# Designing a minibinder for a putative GNAT family N-acyltransferase

The target is a putative GNAT family N-acyltransferase from Abyssicoccus albus.

Target sequence: MSNKVQQANTFVLFGHCVRIRFEVFVMEQNVPSHEELTGQEDEFIHFIAQDTTSKDYIGTALYEVIDDQIIHIRRVAVSKSHRNQGIGQMLIDYIEQFARTKGFKVSELDAQVQAIPFYEKLGYVVDSDVFLDAGIEHRTMKKDLQ

Starting binder sequence: MSAREKFRKAKTAVLVAALEQGGLPMEYLEEQEEVVERSKSGSLSESYEEQREIVEEWYGREVADRFLP

Every structure here is computed rather than measured, so read each effect on binding as a prediction.

## E33R

The binder's E33, on helix 2, rests against target F11 and V12 and hydrogen-bonds to the V12 backbone. Can you order E33R without worrying about losing binding?

No, predicted binding drops sharply, and the mutant has no reliable pose. Glutamate can accept a hydrogen bond from a backbone NH, which arginine's side chain cannot, so the substitution probably removes an anchor. The starting design remains the incumbent, the best so far.

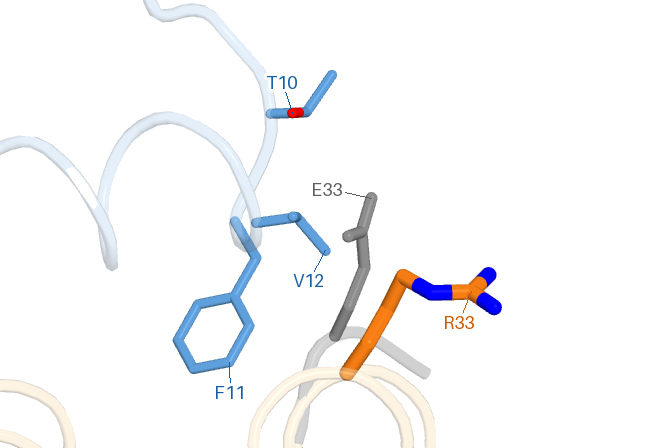
E33R beside target T10, F11 and V12, with the old side chain gray, the new one orange and target residues blue. Each close-up shows one of several predicted models, with close polar atoms joined by dashes; the text follows the consensus of the predictions, so the two can differ.

## L19F

On binder helix 1, L19 lies against target V18, R19 and F22. Should you prioritize L19F when choosing which binders to make?

No, predicted binding falls far below the incumbent's, with no convincing placement on the target. Phenylalanine is still hydrophobic, so the likely trouble is shape: a broad, rigid ring may not fit where leucine does.

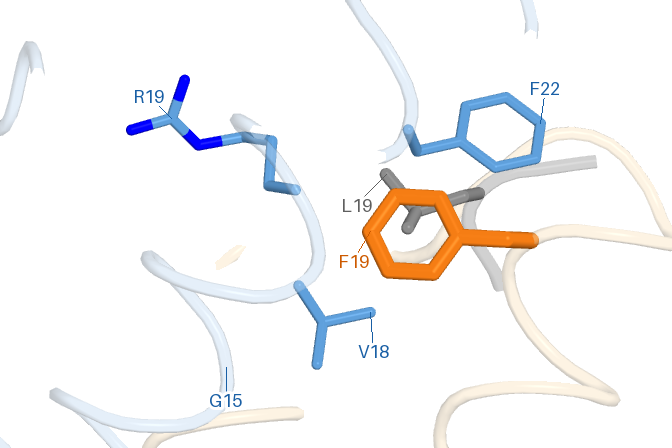
L19F with target G15, V18, R19 and F22.

## V16L/E30W/Q32F

The binder's V16, on helix 1, touches target L37. On helix 2, E30 grazes target V12 and Q32 meets target F11. What is the expected binding outcome of V16L/E30W/Q32F?

Probably much weaker binding. Yet L16 reaches target F22 as well as L37, W30 still grazes V12, and F32 stays on F11. Binder L24 also gains contact with target G15, and binder E33 bonds to the target's F11 backbone. These contacts do not explain the loss, but they show that touching more need not help.

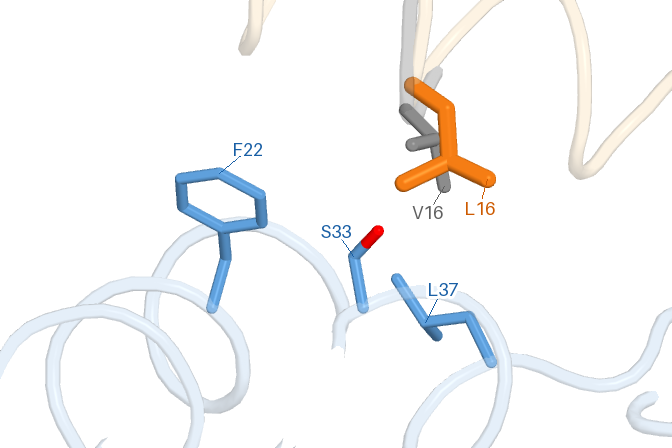
V16L with target F22, S33 and L37.

## L19M/L29F/E33S

This mutant changes binder L19, beside target V18, R19 and F22; L29, on helix 2 against target V12 and H16; and the backbone-bonding E33. Is L19M/L29F/E33S safe to order?

No, binding is expected to drop steeply, and no dependable pose emerges. Serine is probably too short to replace glutamate's bond, though either hydrophobic substitution could also disturb the fit.

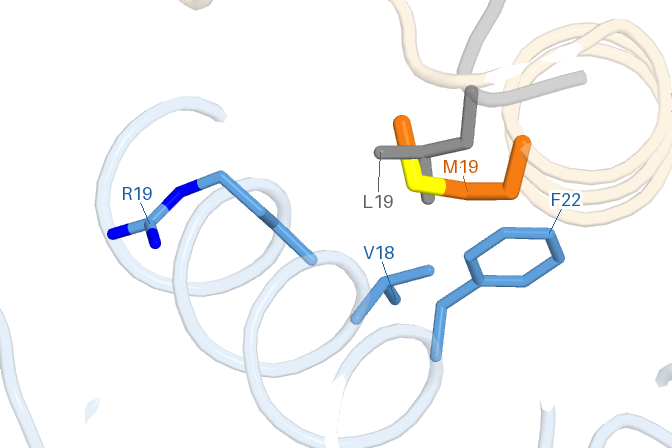
L19M with target V18, R19 and F22.

## L15E

Binder L15, on helix 1, nestles among target F11, F14, G15 and V18. Does L15E deserve priority?

No, predicted binding falls heavily, and the model cannot settle on a pose. Burying a carboxylate in this nonpolar hollow would strip away its water and offer little in return.

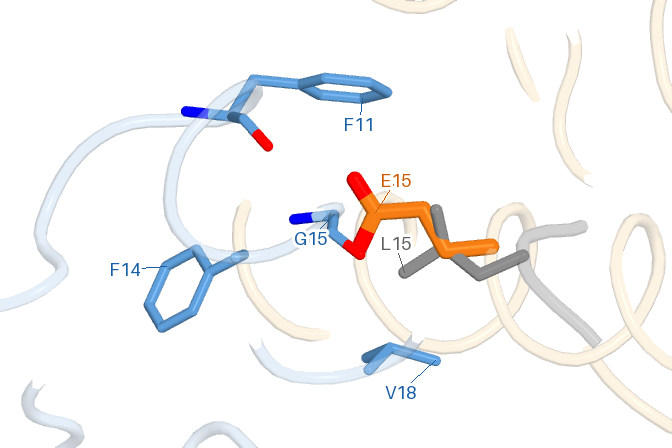
L15E with target F11, F14, G15 and V18.

## L15Q

Here the same binder leucine, surrounded by target F11, F14, G15 and V18, becomes an uncharged amide. What should you expect from L15Q?

Probably greatly diminished binding. Q15 still touches target F11, F14 and V18, but not G15, which binder L24 now contacts. Binder E33 loses its bond to the target's V12 backbone. Since glutamine and glutamate both fare badly, polarity itself seems unwelcome here, even without charge.

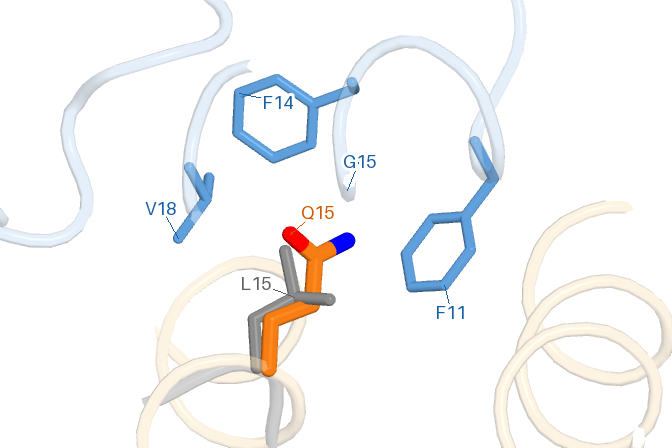
L15Q with target F11, F14, G15 and V18.

## K11Y/L19Y/V36Y

On binder helix 1, K11 forms a salt bridge with target D42, and L19 meets target V18, R19 and F22. Binder V36, on helix 2, touches target F11. Can you order K11Y/L19Y/V36Y and count on keeping binding?

No, a large loss is predicted, with no trustworthy pose. Tyrosine cannot keep the salt bridge, and a ring at 19 echoes L19F, but the substitutions cannot be judged separately.

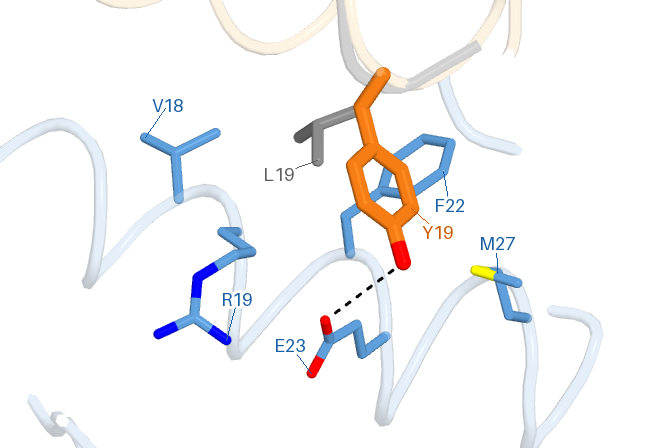
L19Y with target V18, R19, F22, E23 and M27.

## V16E/L24N/Q32R

Binder V16 touches target L37, the loop residue L24 brushes target G15 and R19, and Q32 leans on target F11. Should V16E/L24N/Q32R go near the top of your list?

No, modelled binding is far weaker and the placement uncertain. Trading two hydrophobic side chains for polar ones may be costly, particularly with a charge beside target L37.

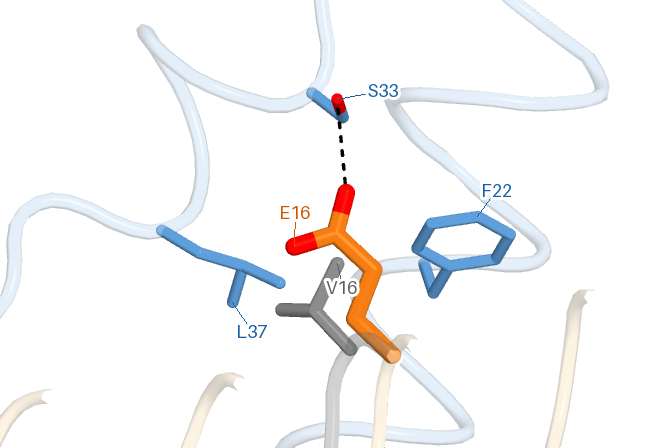
V16E with target F22, S33 and L37.

## R8Q/L15V/L19D

Binder R8, on helix 1, lies against target D42, while L15 and L19 cover the target's nonpolar stretch from F11 to F22. How is R8Q/L15V/L19D expected to bind?

Probably far more weakly, and it finds no reliable pose. Plausible causes include the lost positive charge near target D42, a smaller side chain at 15 and an acid against hydrophobic surface.

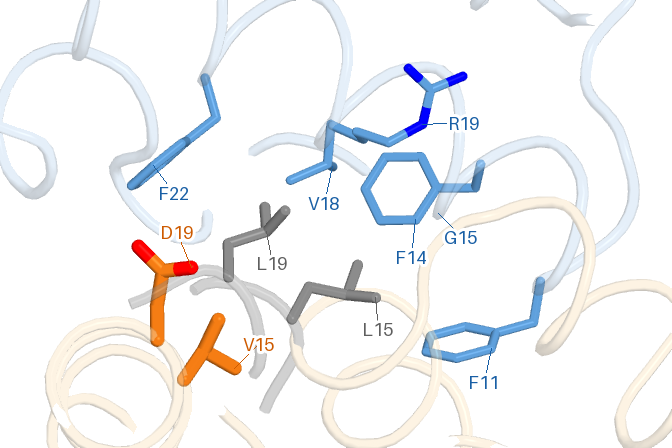
L15V/L19D, with the mutant laid onto the earlier design's pose, among target F11, F14, G15, V18, R19 and F22.

## R8K/L15I/L29Q

Binder R8 meets target D42, L15 fills the hollow by target F14, and L29 touches target V12 and H16. Could you order R8K/L15I/L29Q without risking binding?

No, predicted binding plunges, leaving no credible pose. Lysine keeps the charge and isoleucine the hydrophobicity, but both alter shape, and glutamine makes position 29 polar. Any of these could be responsible.

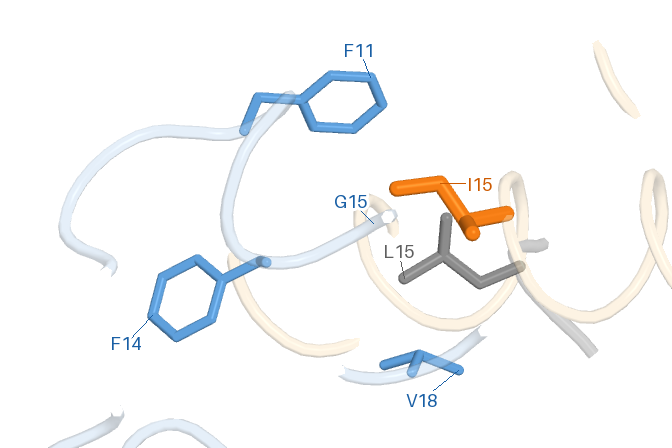
L15I with target F11, F14, G15 and V18.

## L15F/L19M/L29F

These binder leucines line the target helix carrying F11, V12, H16, V18 and F22. Is L15F/L19M/L29F worth prioritizing?

No, computed binding falls a long way, with no settled pose. Every replacement is hydrophobic, which suggests that this surface selects for shape too.

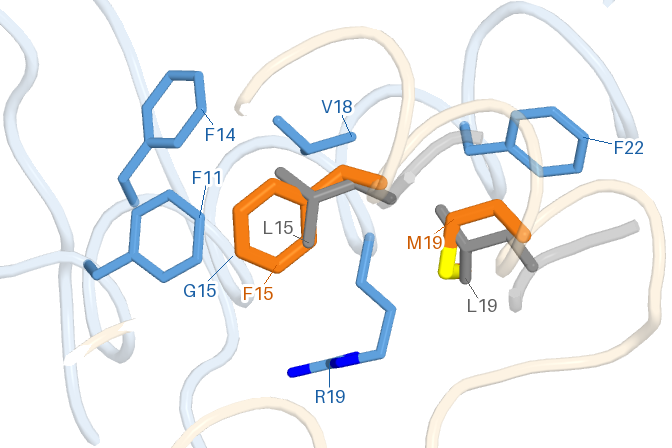
L15F/L19M with target F11, F14, G15, V18, R19 and F22.

## L19F/M26I/E33D

Binder L19 sits by target V18, R19 and F22. On helix 2, M26 touches target V12 and E33 bonds to its backbone. What outcome is likely for L19F/M26I/E33D?

Much poorer binding is predicted, without a dependable pose. L19F was already damaging alone, so this mutant says little about isoleucine at 26 or the shorter acid at 33.

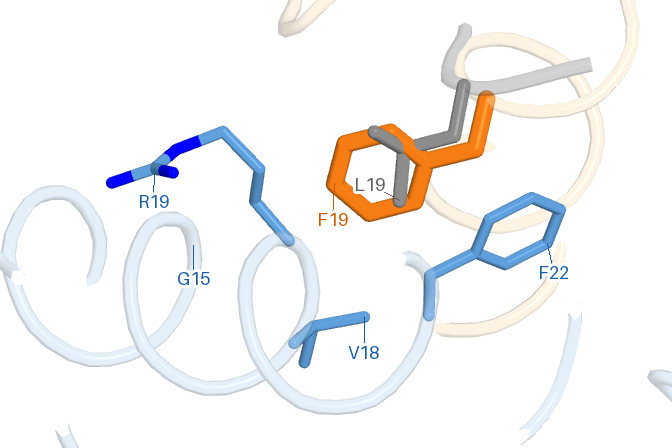
L19F with target G15, V18, R19 and F22.

## Q32K/E33K/V36Q

Binder Q32, E33 and V36 gather around target F11, with E33 also bonding to the target's V12 backbone. Can Q32K/E33K/V36Q be ordered without fear for binding?

No, binding likely drops sharply, and the model cannot place the mutant with confidence. Lysine, like arginine, cannot accept the backbone bond, and the other substitutions may make a poorer cover for target F11.

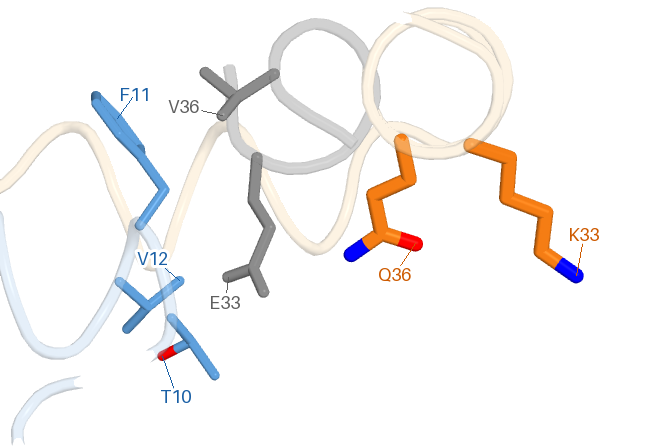
E33K/V36Q, with the mutant laid onto the earlier design's pose, beside target T10, F11 and V12.

## T12I

Binder T12, on helix 1, touches target loop residues L37 and G39 and hydrogen-bonds to target E41. Should you prioritize T12I?

Yes, predicted binding rises greatly, and this mutant becomes the incumbent. I12 rests on target F14 and E41, giving up threonine's hydrogen bond and loop contacts. Elsewhere, binder L24 meets target G15 and binder E33 adds a bond to the target's F11 backbone, while binder V16 leaves target L37 and binder E20 loses its bond to target S33. Extending the hydrophobic contact onto target F14 may outweigh those losses.

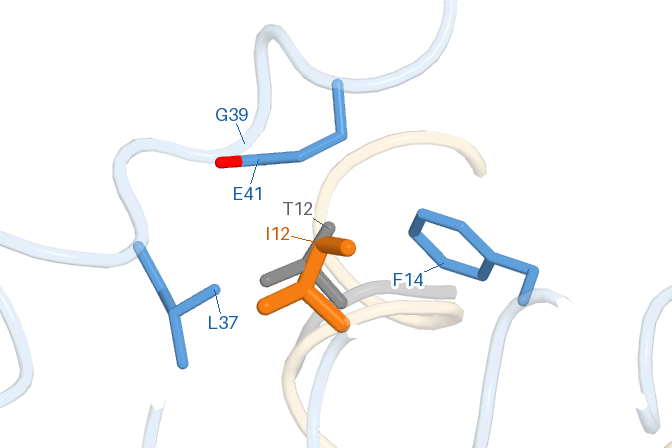
T12I with target F14, L37, G39 and E41.

## L19D/Q32L/V36M

In the new incumbent, binder L19 still meets target V18, R19 and F22, while Q32 and V36 flank target F11. What do you expect of L19D/Q32L/V36M?

Probably a severe loss of binding, with no convincing pose. Aspartate might seem a partner for target R19, but it is short and would face nonpolar V18 and F22. That is a likely cause, though it is never tested alone.

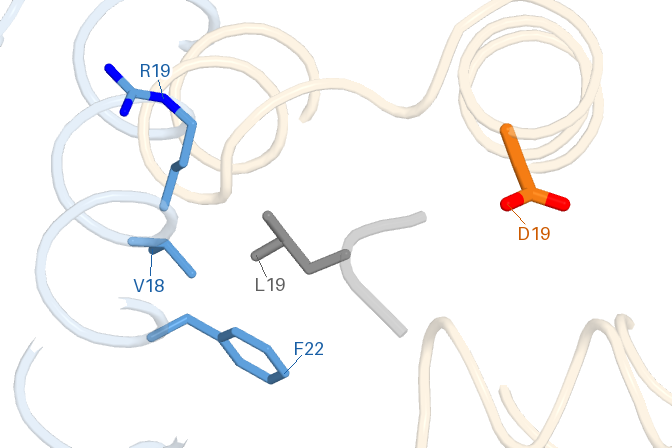
L19D, with the mutant laid onto the earlier design's pose, beside target V18, R19 and F22.

## R8H/E20A/E33L

The incumbent's R8 touches target D42 and forms a salt bridge with target E43. Its E20, on helix 1, lies on target F22, and its E33 bonds to the backbone of target F11 and V12. Is binding safe if you order R8H/E20A/E33L?

No, it is predicted to fall far, and no reliable pose remains. Histidine is mostly neutral, alanine has little reach and leucine's side chain cannot hydrogen-bond, so each may remove something useful.

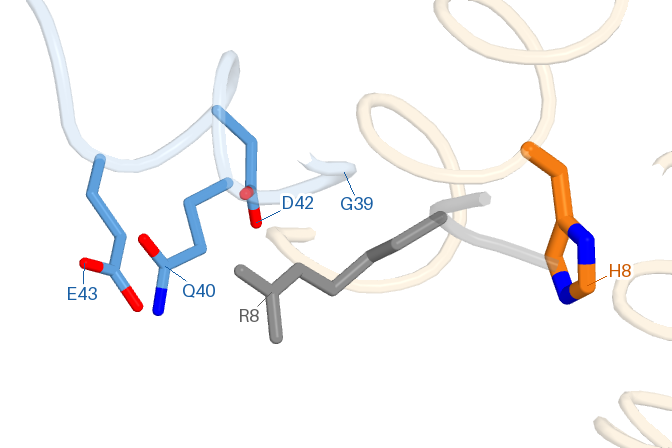
R8H with target G39, Q40, D42 and E43.

## R8Y/L15S/E33D

Binder R8 pairs with target E43, L15 occupies the hollow by target F11 and F14, and E33 holds the target's backbone. Does R8Y/L15S/E33D merit priority?

No, expected binding is much lower and the pose unresolved. Serine at 15 fits the pattern of polar residues faring badly there, although the lost charge at 8 and shortened reach at 33 may contribute.

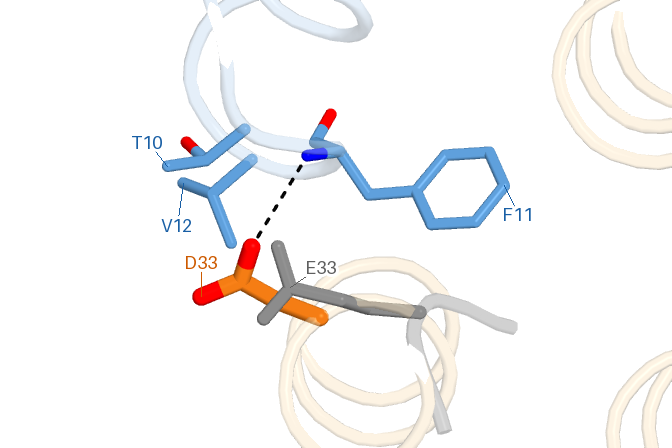
E33D with target T10, F11 and V12.

## R4E/I12T/E57K

Binder R4, on helix 1, and E57, on helix 3, make no lasting contact with the target, while I12 rests on target F14 and E41. What is the expected binding outcome of R4E/I12T/E57K?

Probably improved binding, and this mutant becomes the incumbent. T12 again touches target L37 and G39 and hydrogen-bonds to target E41. Binder V16 returns to target L37, and binder E20 bonds to target S33 again. Neither E4 nor K57 steadily touches the target.

The restored threonine is unlikely to explain the gain alone, since the starting design had it too. The two charge reversals are the only differences from that design, so they seem to help as a pair, in a way their contacts do not explain.

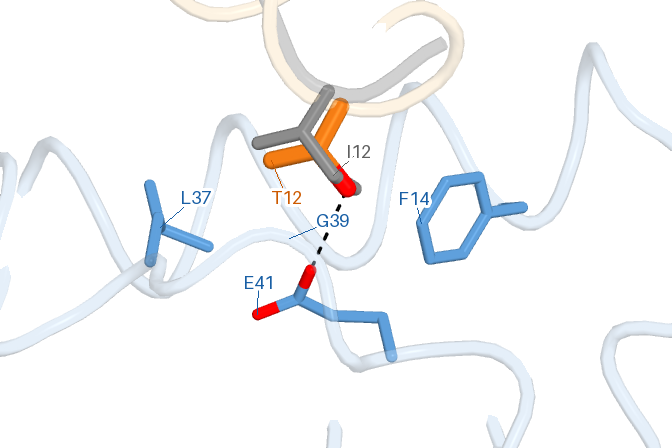
I12T with target F14, L37, G39 and E41.

## The overall best design

The best design is the starting binder with R4E/E57K. It is predicted to bind far better than the start, with a confidently modelled interface.

Final binder sequence: MSAEEKFRKAKTAVLVAALEQGGLPMEYLEEQEEVVERSKSGSLSESYEEQREIVEKWYGREVADRFLP

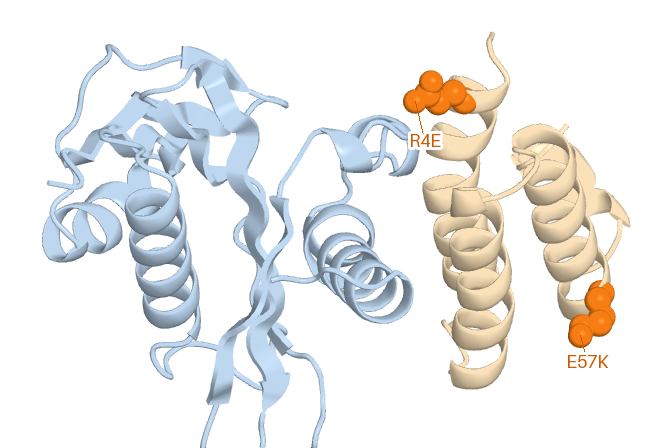
The whole final complex, with the target pale blue, the binder pale orange and side chains that differ from the start as orange spheres.

## What this target wants

The predictions favor leucine at binder positions 15 and 19, covering target F11, F14, G15, V18 and F22, and glutamate at 33, bonding to the backbone of target F11 and V12. Single substitutions support these choices most directly: avoid polar residues at 15, phenylalanine at 19 and arginine at 33.

Binder position 12 accepts either threonine, bonding to target E41, or isoleucine, reaching target F14. Isoleucine is favored in the starting background and is untested with R4E/E57K, a pair worth keeping despite its lack of steady target contact.

The remaining interface positions were changed only in combination, so the advice there is more tentative. Keep the binder's R8 and K11 near target D42, V16 on target L37, and E20 by target F22 and S33. Keep its L24 on target G15, and M26, L29, Q32 and V36 around target F11 and V12. Above all, the predictions favor preserving this fit, since every mutant that changed several contacting residues at once fared far worse.